The target is a Knr4/Smi1-like domain-containing protein from Gammaproteobacteria.

Target sequence: MEILEKLEKKYQIMLPKTYKRWFIEGGQKNDSFIGTDIDEPYLNELNDWAKELLEDSGSEYILPENAFVFAMHQGYQFMYFICDGHDDPEVWYYIEDEPMPVVKWKSFSDFIHESV

Starting binder sequence: SPPPFDEELLEEEDYEFLMRMQEKIDSGEKVTAEDLEQMEELIEKYKENPDLGRKLKRHLRVMERR

Co-folded model of the target and the binder:
Amino acid sequence: MEILEKLEKKYQIMLPKTYKRWFIEGGQKNDSFIGTDIDEPYLNELNDWAKELLEDSGSEYILPENAFVFAMHQGYQFMYFICDGHDDPEVWYYIEDEPMPVVKWKSFSDFIHESV
Amino acid sequence: SPPPFDEELLEEEDYEFLMRMQEKIDSGEKVTAEDLEQMEELIEKYKENPDLGRKLKRHLRVMERR
Repeated sequence: MEILEKLEKKYQIMLPKTYKRWFIEGGQKNDSFIGTDIDEPYLNELNDWAKELLEDSGSEYILPENAFVFAMHQGYQFMYFICDGHDDPEVWYYIEDEPMPVVKWKSFSDFIHESV
Repeated sequence: SPPPFDEELLEEEDYEFLMRMQEKIDSGEKVTAEDLEQMEELIEKYKENPDLGRKLKRHLRVMERR
């Protein structure tokens, strides 16, 4: 709860309800995420690491100001959503050396279902 | 998942080490001081290749968090 409020204040965003519920229920602690930065203490750094990766990969993509990167696997791929008021947003995916990110899950709920 | 390192740019032993580190991280096995020292040696060894050097330094930061 406290970390989610700190993130919303830091990035001036409103996190999706599906993400907040999942996080509060401990979804990020699932063993399928071993090796993935998806939880404290690094969660508040992932947007910066994603911007660094895009620049290093030579991508022309600019991470939107209202994007929130919620997962990064081993520093070379990350997942994010746009905080535009939808409760259950599409989940975008970027992997090093690709020119652009893509929508990989039609909703955060789909991401949750596929990751269990 | 595909590895971030190009096998053609690395000596076989170095590539195998990097693959073992990726597997170690994904399994939750602890990264040792010896592992970190080996990464520092690889960064120095391949410093003439800036793109590979950036990837090695990024991977070291990932390992240090484990």

Every structure and every binding outcome described here is computed, not measured.

What does R61→F + R66→Q do to the starting binder? R61 forms a salt bridge with the target's E52, while R66 pairs with its D37 and hydrogen-bonds to the backbone of its G35. The variant is predicted to bind much worse, and no reliable pose emerges. Giving up two positive charges beside acidic partners is a likely cause, though their shares cannot be separated.

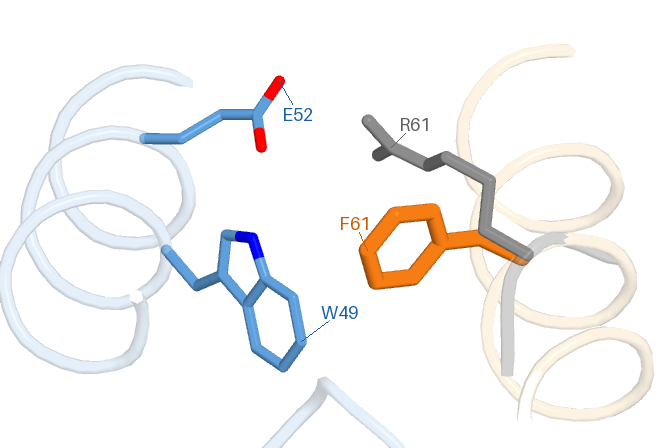
R61→F laid onto the earlier pose near the target's W49 and E52, with the old side chain gray, the new one orange and target residues blue. Dashes in these pictures mark polar contacts in a single prediction; the text goes by what most predictions agree on, which may be fewer bonds.

How about D26→F + S27→I, in the binder's first helix? D26 hydrogen-bonds to the target's H73 and Q74, and S27 just grazes its I34. This step is predicted to bind worse, with no dependable placement on the target. Phenylalanine cannot reproduce aspartate's hydrogen bonds, which may matter, but the isoleucine could also contribute.

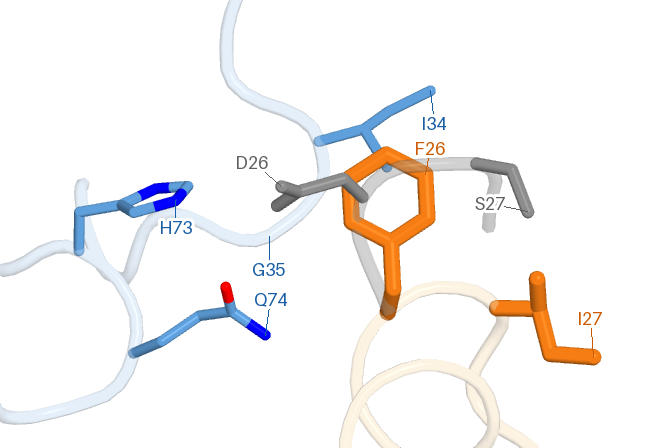
D26→F + S27→I with the target's I34, G35, H73 and Q74.

Can histidine stand in for lysine, as in K55→H? K55, in the binder's third helix, rests against the target's E96 and forms a salt bridge with its D97. The prediction is for much worse binding, without a trustworthy pose. Histidine is shorter and mostly uncharged at neutral pH, so it probably makes a poor partner for this acidic loop.

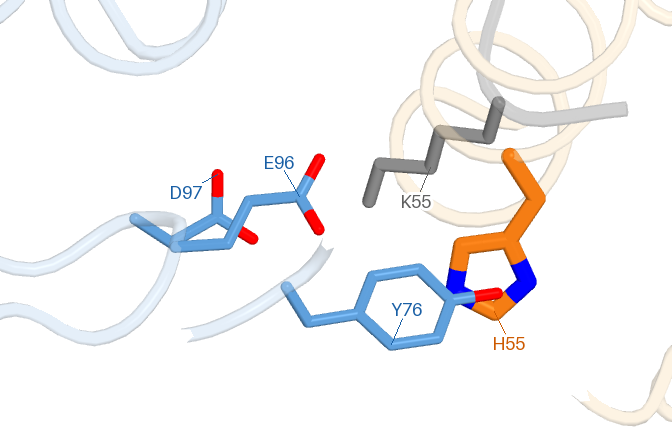
K55→H with the target's Y76, E96 and D97.

What follows from I25→H + R65→I? The binder's I25 lies against the target's G35 and Q74, while R65 pairs with its D37 and leans on its Y42 and W49. Predicted binding is much worse, and the model cannot settle on a pose. Either substitution might be responsible: one makes a nonpolar contact polar, and the other removes a long, charged side chain.

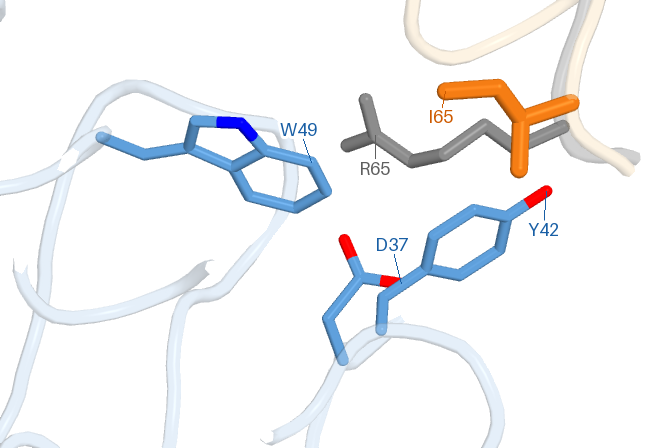
R65→I laid onto the earlier pose near the target's D37, Y42 and W49.

Is there room for a larger ring with H59→Y? The binder's H59, in the third helix, only brushes the target's Q74. This variant is predicted to bind worse. It has no reliable pose, and the faint original contact does not explain why.

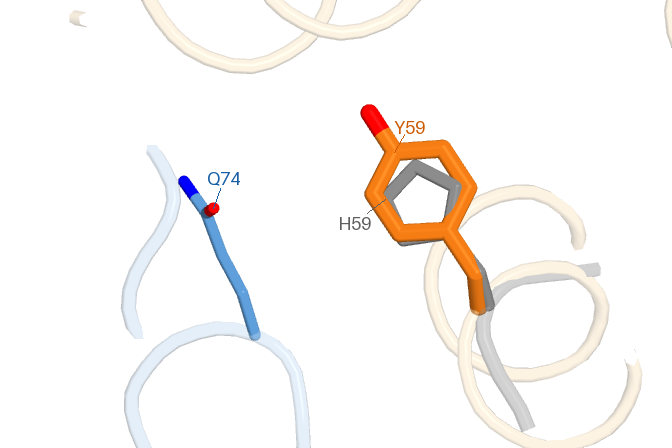
H59→Y with the target's Q74.

What happens when two side chains shrink, in I25→A + R54→T? I25 sits against the target's G35 and Q74, and R54 makes only slight contact with its D56. The pair is predicted to bind worse. A25 keeps Q74 but loses G35, T54 settles against D56, and the binder's Q22 gains a hydrogen bond to the target's Y76. Those gains may not make up for thinner packing and one less positive charge.

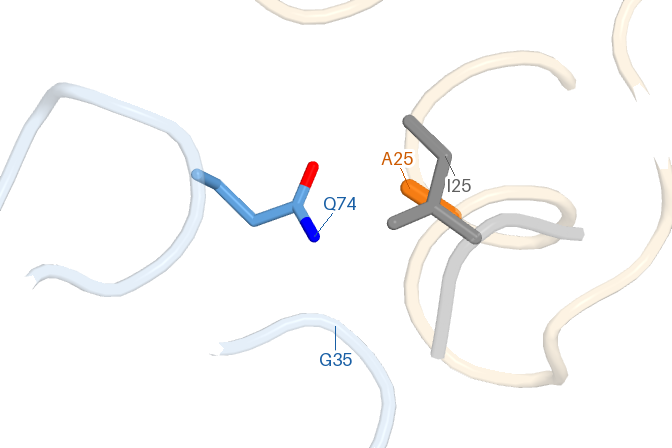
I25→A with the target's G35 and Q74.

How does Q22→E + R58→L fare? The binder's Q22 lies against the target's Q74, with a backbone hydrogen bond to it. R58 touches the target's G75, hydrogen-bonds to its backbone and forms a salt bridge with E96. The result is predicted to bind much worse and cannot be placed with confidence. Both substitutions make the binder more negative, which plausibly suits this acidic surface poorly.

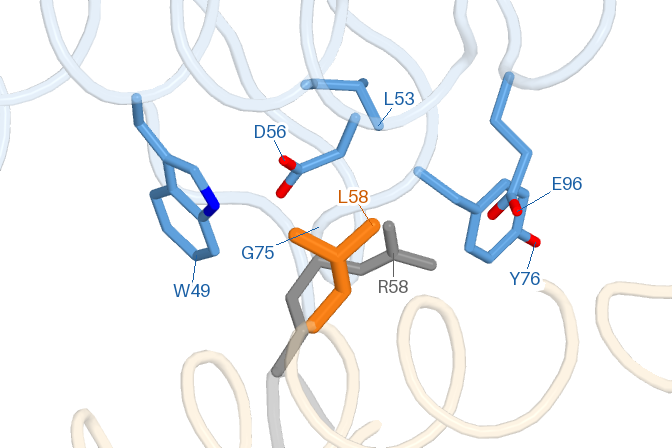
R58→L with the target's W49, L53, D56, G75, Y76 and E96.

What about a small acidic residue, H59→D? The histidine again offers only its light touch on the target's Q74. Binding is predicted to be worse. D59 finds no lasting partner, and the binder's Q22 trades its packing and backbone bond with Q74 for a different hydrogen bond to it. At the target's Y76, the binder's P4 lets go as S1 and P2 make new contacts. The effect may therefore be indirect, through how the binder sits.

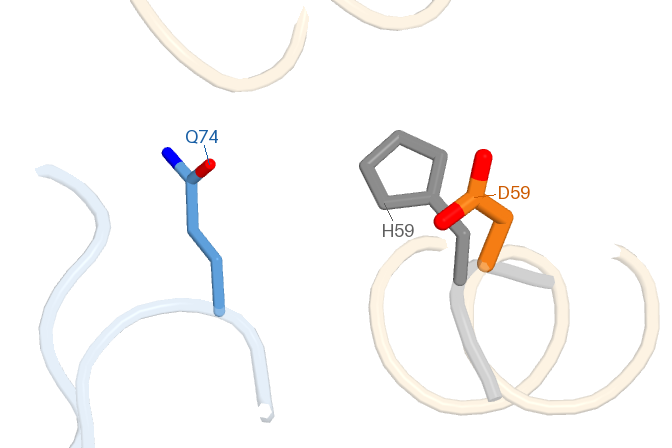
H59→D with the target's Q74.

Where does D26→A + R65→K lead? D26 supplies hydrogen bonds to the target's H73 and Q74, and R65 contacts its D37, Y42 and W49. The model predicts worse binding. K65 preserves the salt bridge and both aromatic contacts, and the binder's R61 now reaches W49. But A26 merely skims the target's I34 and Q74, and the binder's Q22 and I25 each lose some packing. That makes the alanine the likelier culprit, though it is not tested alone.

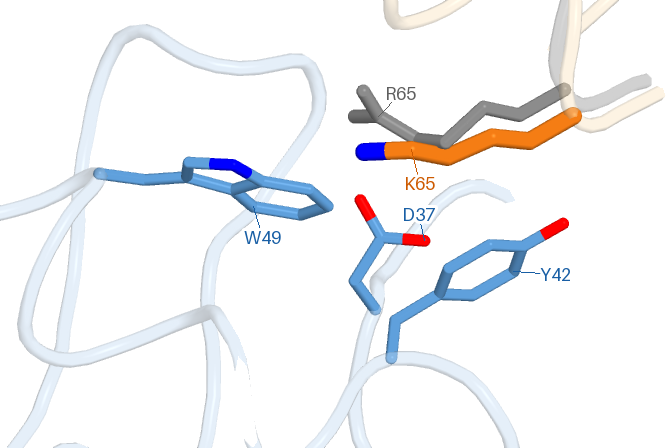
R65→K with the target's D37, Y42 and W49.

Does D26→H + R58→M change the picture? It replaces the binder's hydrogen-bonding partner for H73 and Q74, along with the arginine that engages the target's G75 and E96. This combination is predicted to bind much worse, with no credible pose. Methionine is long but cannot form a salt bridge, and histidine may not match aspartate's bonding geometry.

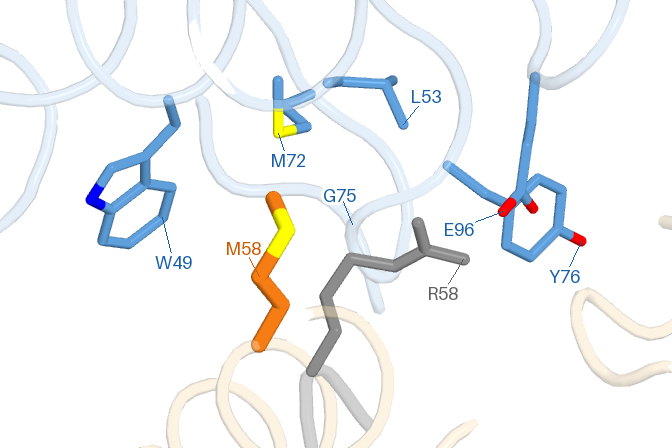
R58→M with the target's W49, L53, M72, G75, Y76 and E96.

What does P4→M do in the binder's N-terminal loop? P4 rests against the ring of the target's Y76. The variant is predicted to bind much better and becomes the running best. M4 keeps that contact, and the binder's Q22 adds a hydrogen bond to the target's Q74. A longer, flexible nonpolar side chain may fit the ring more closely, and removing proline may also let the loop relax.

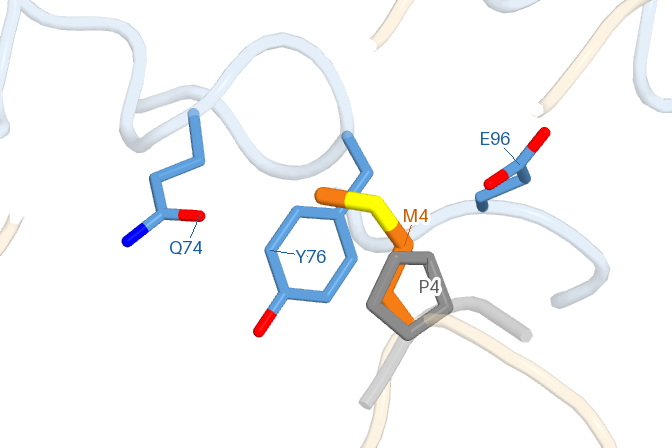
P4→M with the target's Q74, Y76 and E96.

With M4 carried forward, what does R58→L do alone? In the running best, R58 forms salt bridges with the target's D56 and E96 and lies against its G75. Much worse binding is predicted, and no reliable pose remains. This time the substitution is isolated, and the likely reason is that leucine offers neither the reach nor the charge to link two carboxylates.

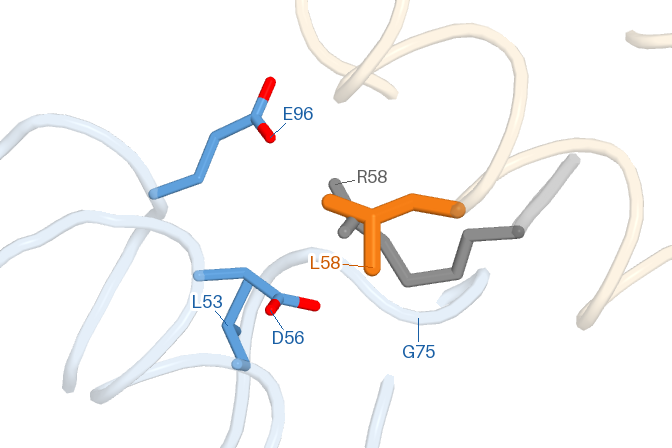
R58→L with the target's L53, D56, G75 and E96.

How does Q38→R + H59→Y play out? Q38, in the binder's second helix, has no persistent contact with the target, and H59 grazes the target's Q74. The pair is predicted to bind better, so both substitutions join M4 in the running best. Y59 packs against Q74 and hydrogen-bonds to it, while R38 still has no steady partner. Tyrosine's contacts are an appealing explanation, but H59→Y alone did worse in the starting binder. Its value may depend on M4 or R38, or the added positive charge may itself be helping.

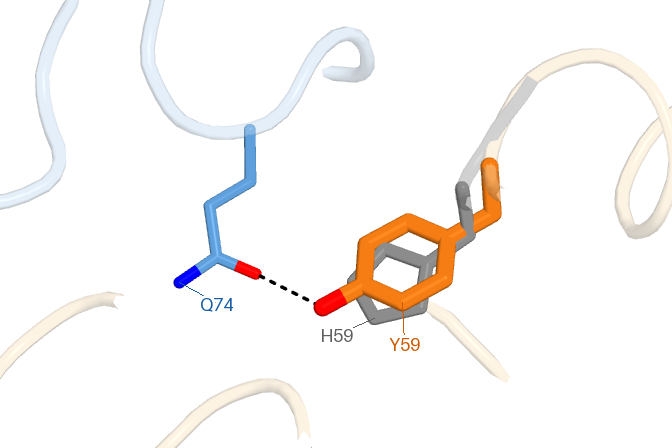
H59→Y with the target's Q74.

What comes of R54→K + R58→Q? The binder's R54 lightly touches the target's D56, and R58 pairs with both D56 and E96. This step is predicted to bind much worse, and the pose shifts. K54 pairs with the target's D97, while Q58 touches Y76 and hydrogen-bonds to E96. The binder's R61 and R65 find new acidic partners, but its P2 and Q22 lose their backbone hydrogen bonds. Neutral glutamine probably cannot anchor the helix as arginine does, although the lysine may play a part.

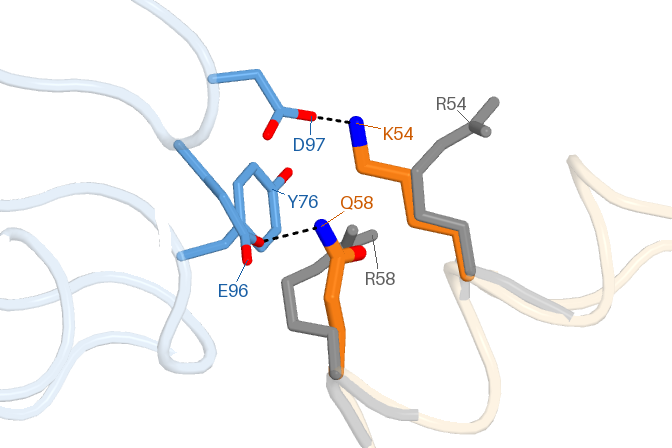
R54→K + R58→Q with the target's Y76, E96 and D97, the old binder laid onto the new pose.

Would a nonpolar side chain serve in K55→I? K55 still lies along the target's E96 and pairs with its D97. The variant is predicted to bind much worse. I55 makes no stable contact, and despite some new packing elsewhere, the binder's P2 loses its backbone bond to the target's Y76 and its contact with I95. The lysine's salt bridge seems to help position more than its own helix.

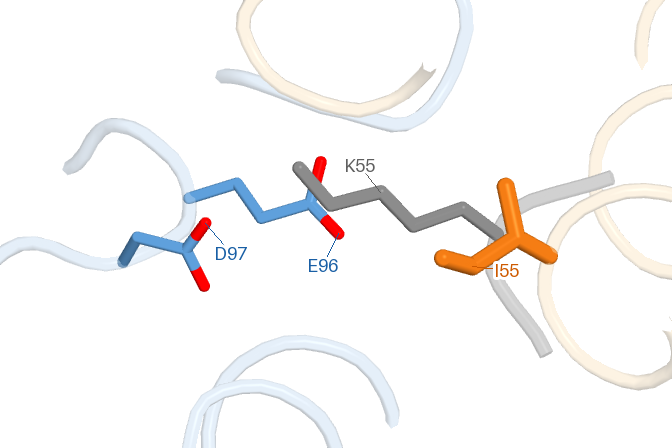
K55→I with the target's E96 and D97.

What is the effect of M4→S + D26→A? The binder's M4 rests on the target's Y76, and D26 hydrogen-bonds to its H73 and Q74. Predicted binding comes out much worse. Both small replacements only brush the target. The binder's S1 and P3 pick up contacts with Y76, but P2 leaves the target's I95 and Q22 loses a hydrogen bond to Q74. Lost packing and lost hydrogen bonds could both be to blame.

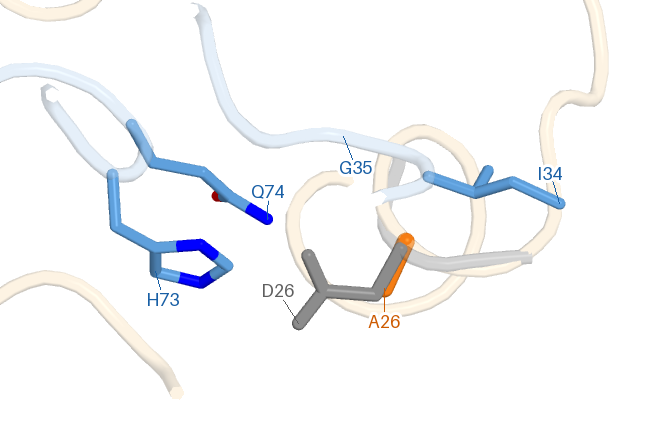
D26→A with the target's I34, G35, H73 and Q74.

What if glycine gains a side chain, in G28→M? G28 sits in the loop after the binder's first helix, just within reach of the target's I34. The design is predicted to bind worse. M28 does pack against I34, so the contacts do not explain the result. Perhaps this turn needs the backbone freedom of glycine.

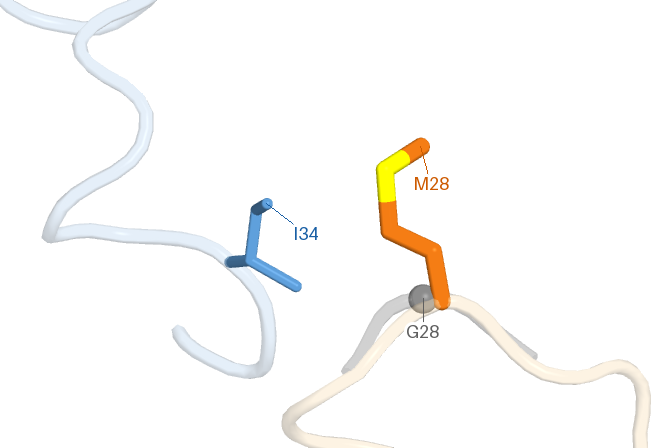
G28→M with the target's I34.

How does K55→V compare with the running best? It replaces the lysine that contacts the target's E96 and D97. It is predicted to bind much worse. V55 only grazes E96, and the binder's P2 again loses its hold on the target's Y76 and I95. A new salt bridge from the binder's R65 to the target's E45 apparently does not compensate. Like histidine and isoleucine, valine lacks lysine's reach and dependable charge, the likely common cause.

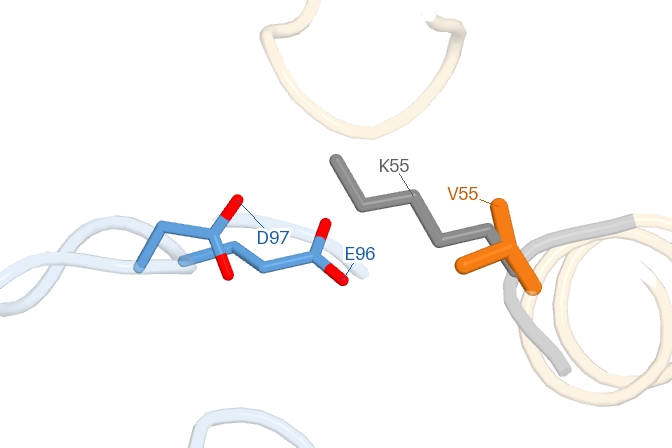
K55→V with the target's E96 and D97.

The best design overall carries P4→M + Q38→R + H59→Y. It is predicted to bind much better than the starting binder, with a confidently modelled interface.

Final binder sequence: SPPMFDEELLEEEDYEFLMRMQEKIDSGEKVTAEDLERMEELIEKYKENPDLGRKLKRYLRVMERR

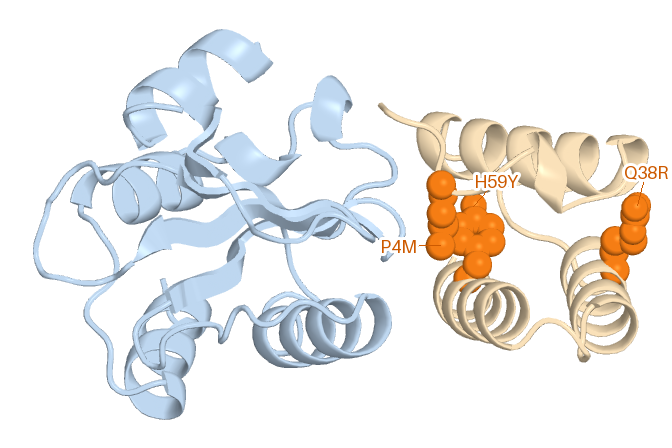
The final complex, with the target pale blue, the binder pale orange and the side chains that differ from the start as orange spheres.

The predictions favor long, positive side chains along the binder's third helix, facing the target's acidic residues. The clearest cases are K55 against D97 and R58 between D56 and E96, where even single replacements bring large predicted losses. The binder's R61 pairs with the target's E52, and R65 lies on its Y42 and W49, though these two are changed only alongside other substitutions.

They also favor methionine at binder position 4 against the target's Y76, with P2 holding Y76 and I95. Around the target's Q74, the preferred arrangement mixes hydrogen bonds with packing from the binder's Q22, I25, D26 and V62, joined by Y59 when M4 and R38 are present. The changes to avoid, by these predictions, are removing the charge at binder positions 55 or 58, putting aspartate at 59, replacing G28 with methionine and, less certainly, giving up the hydrogen bonds of D26.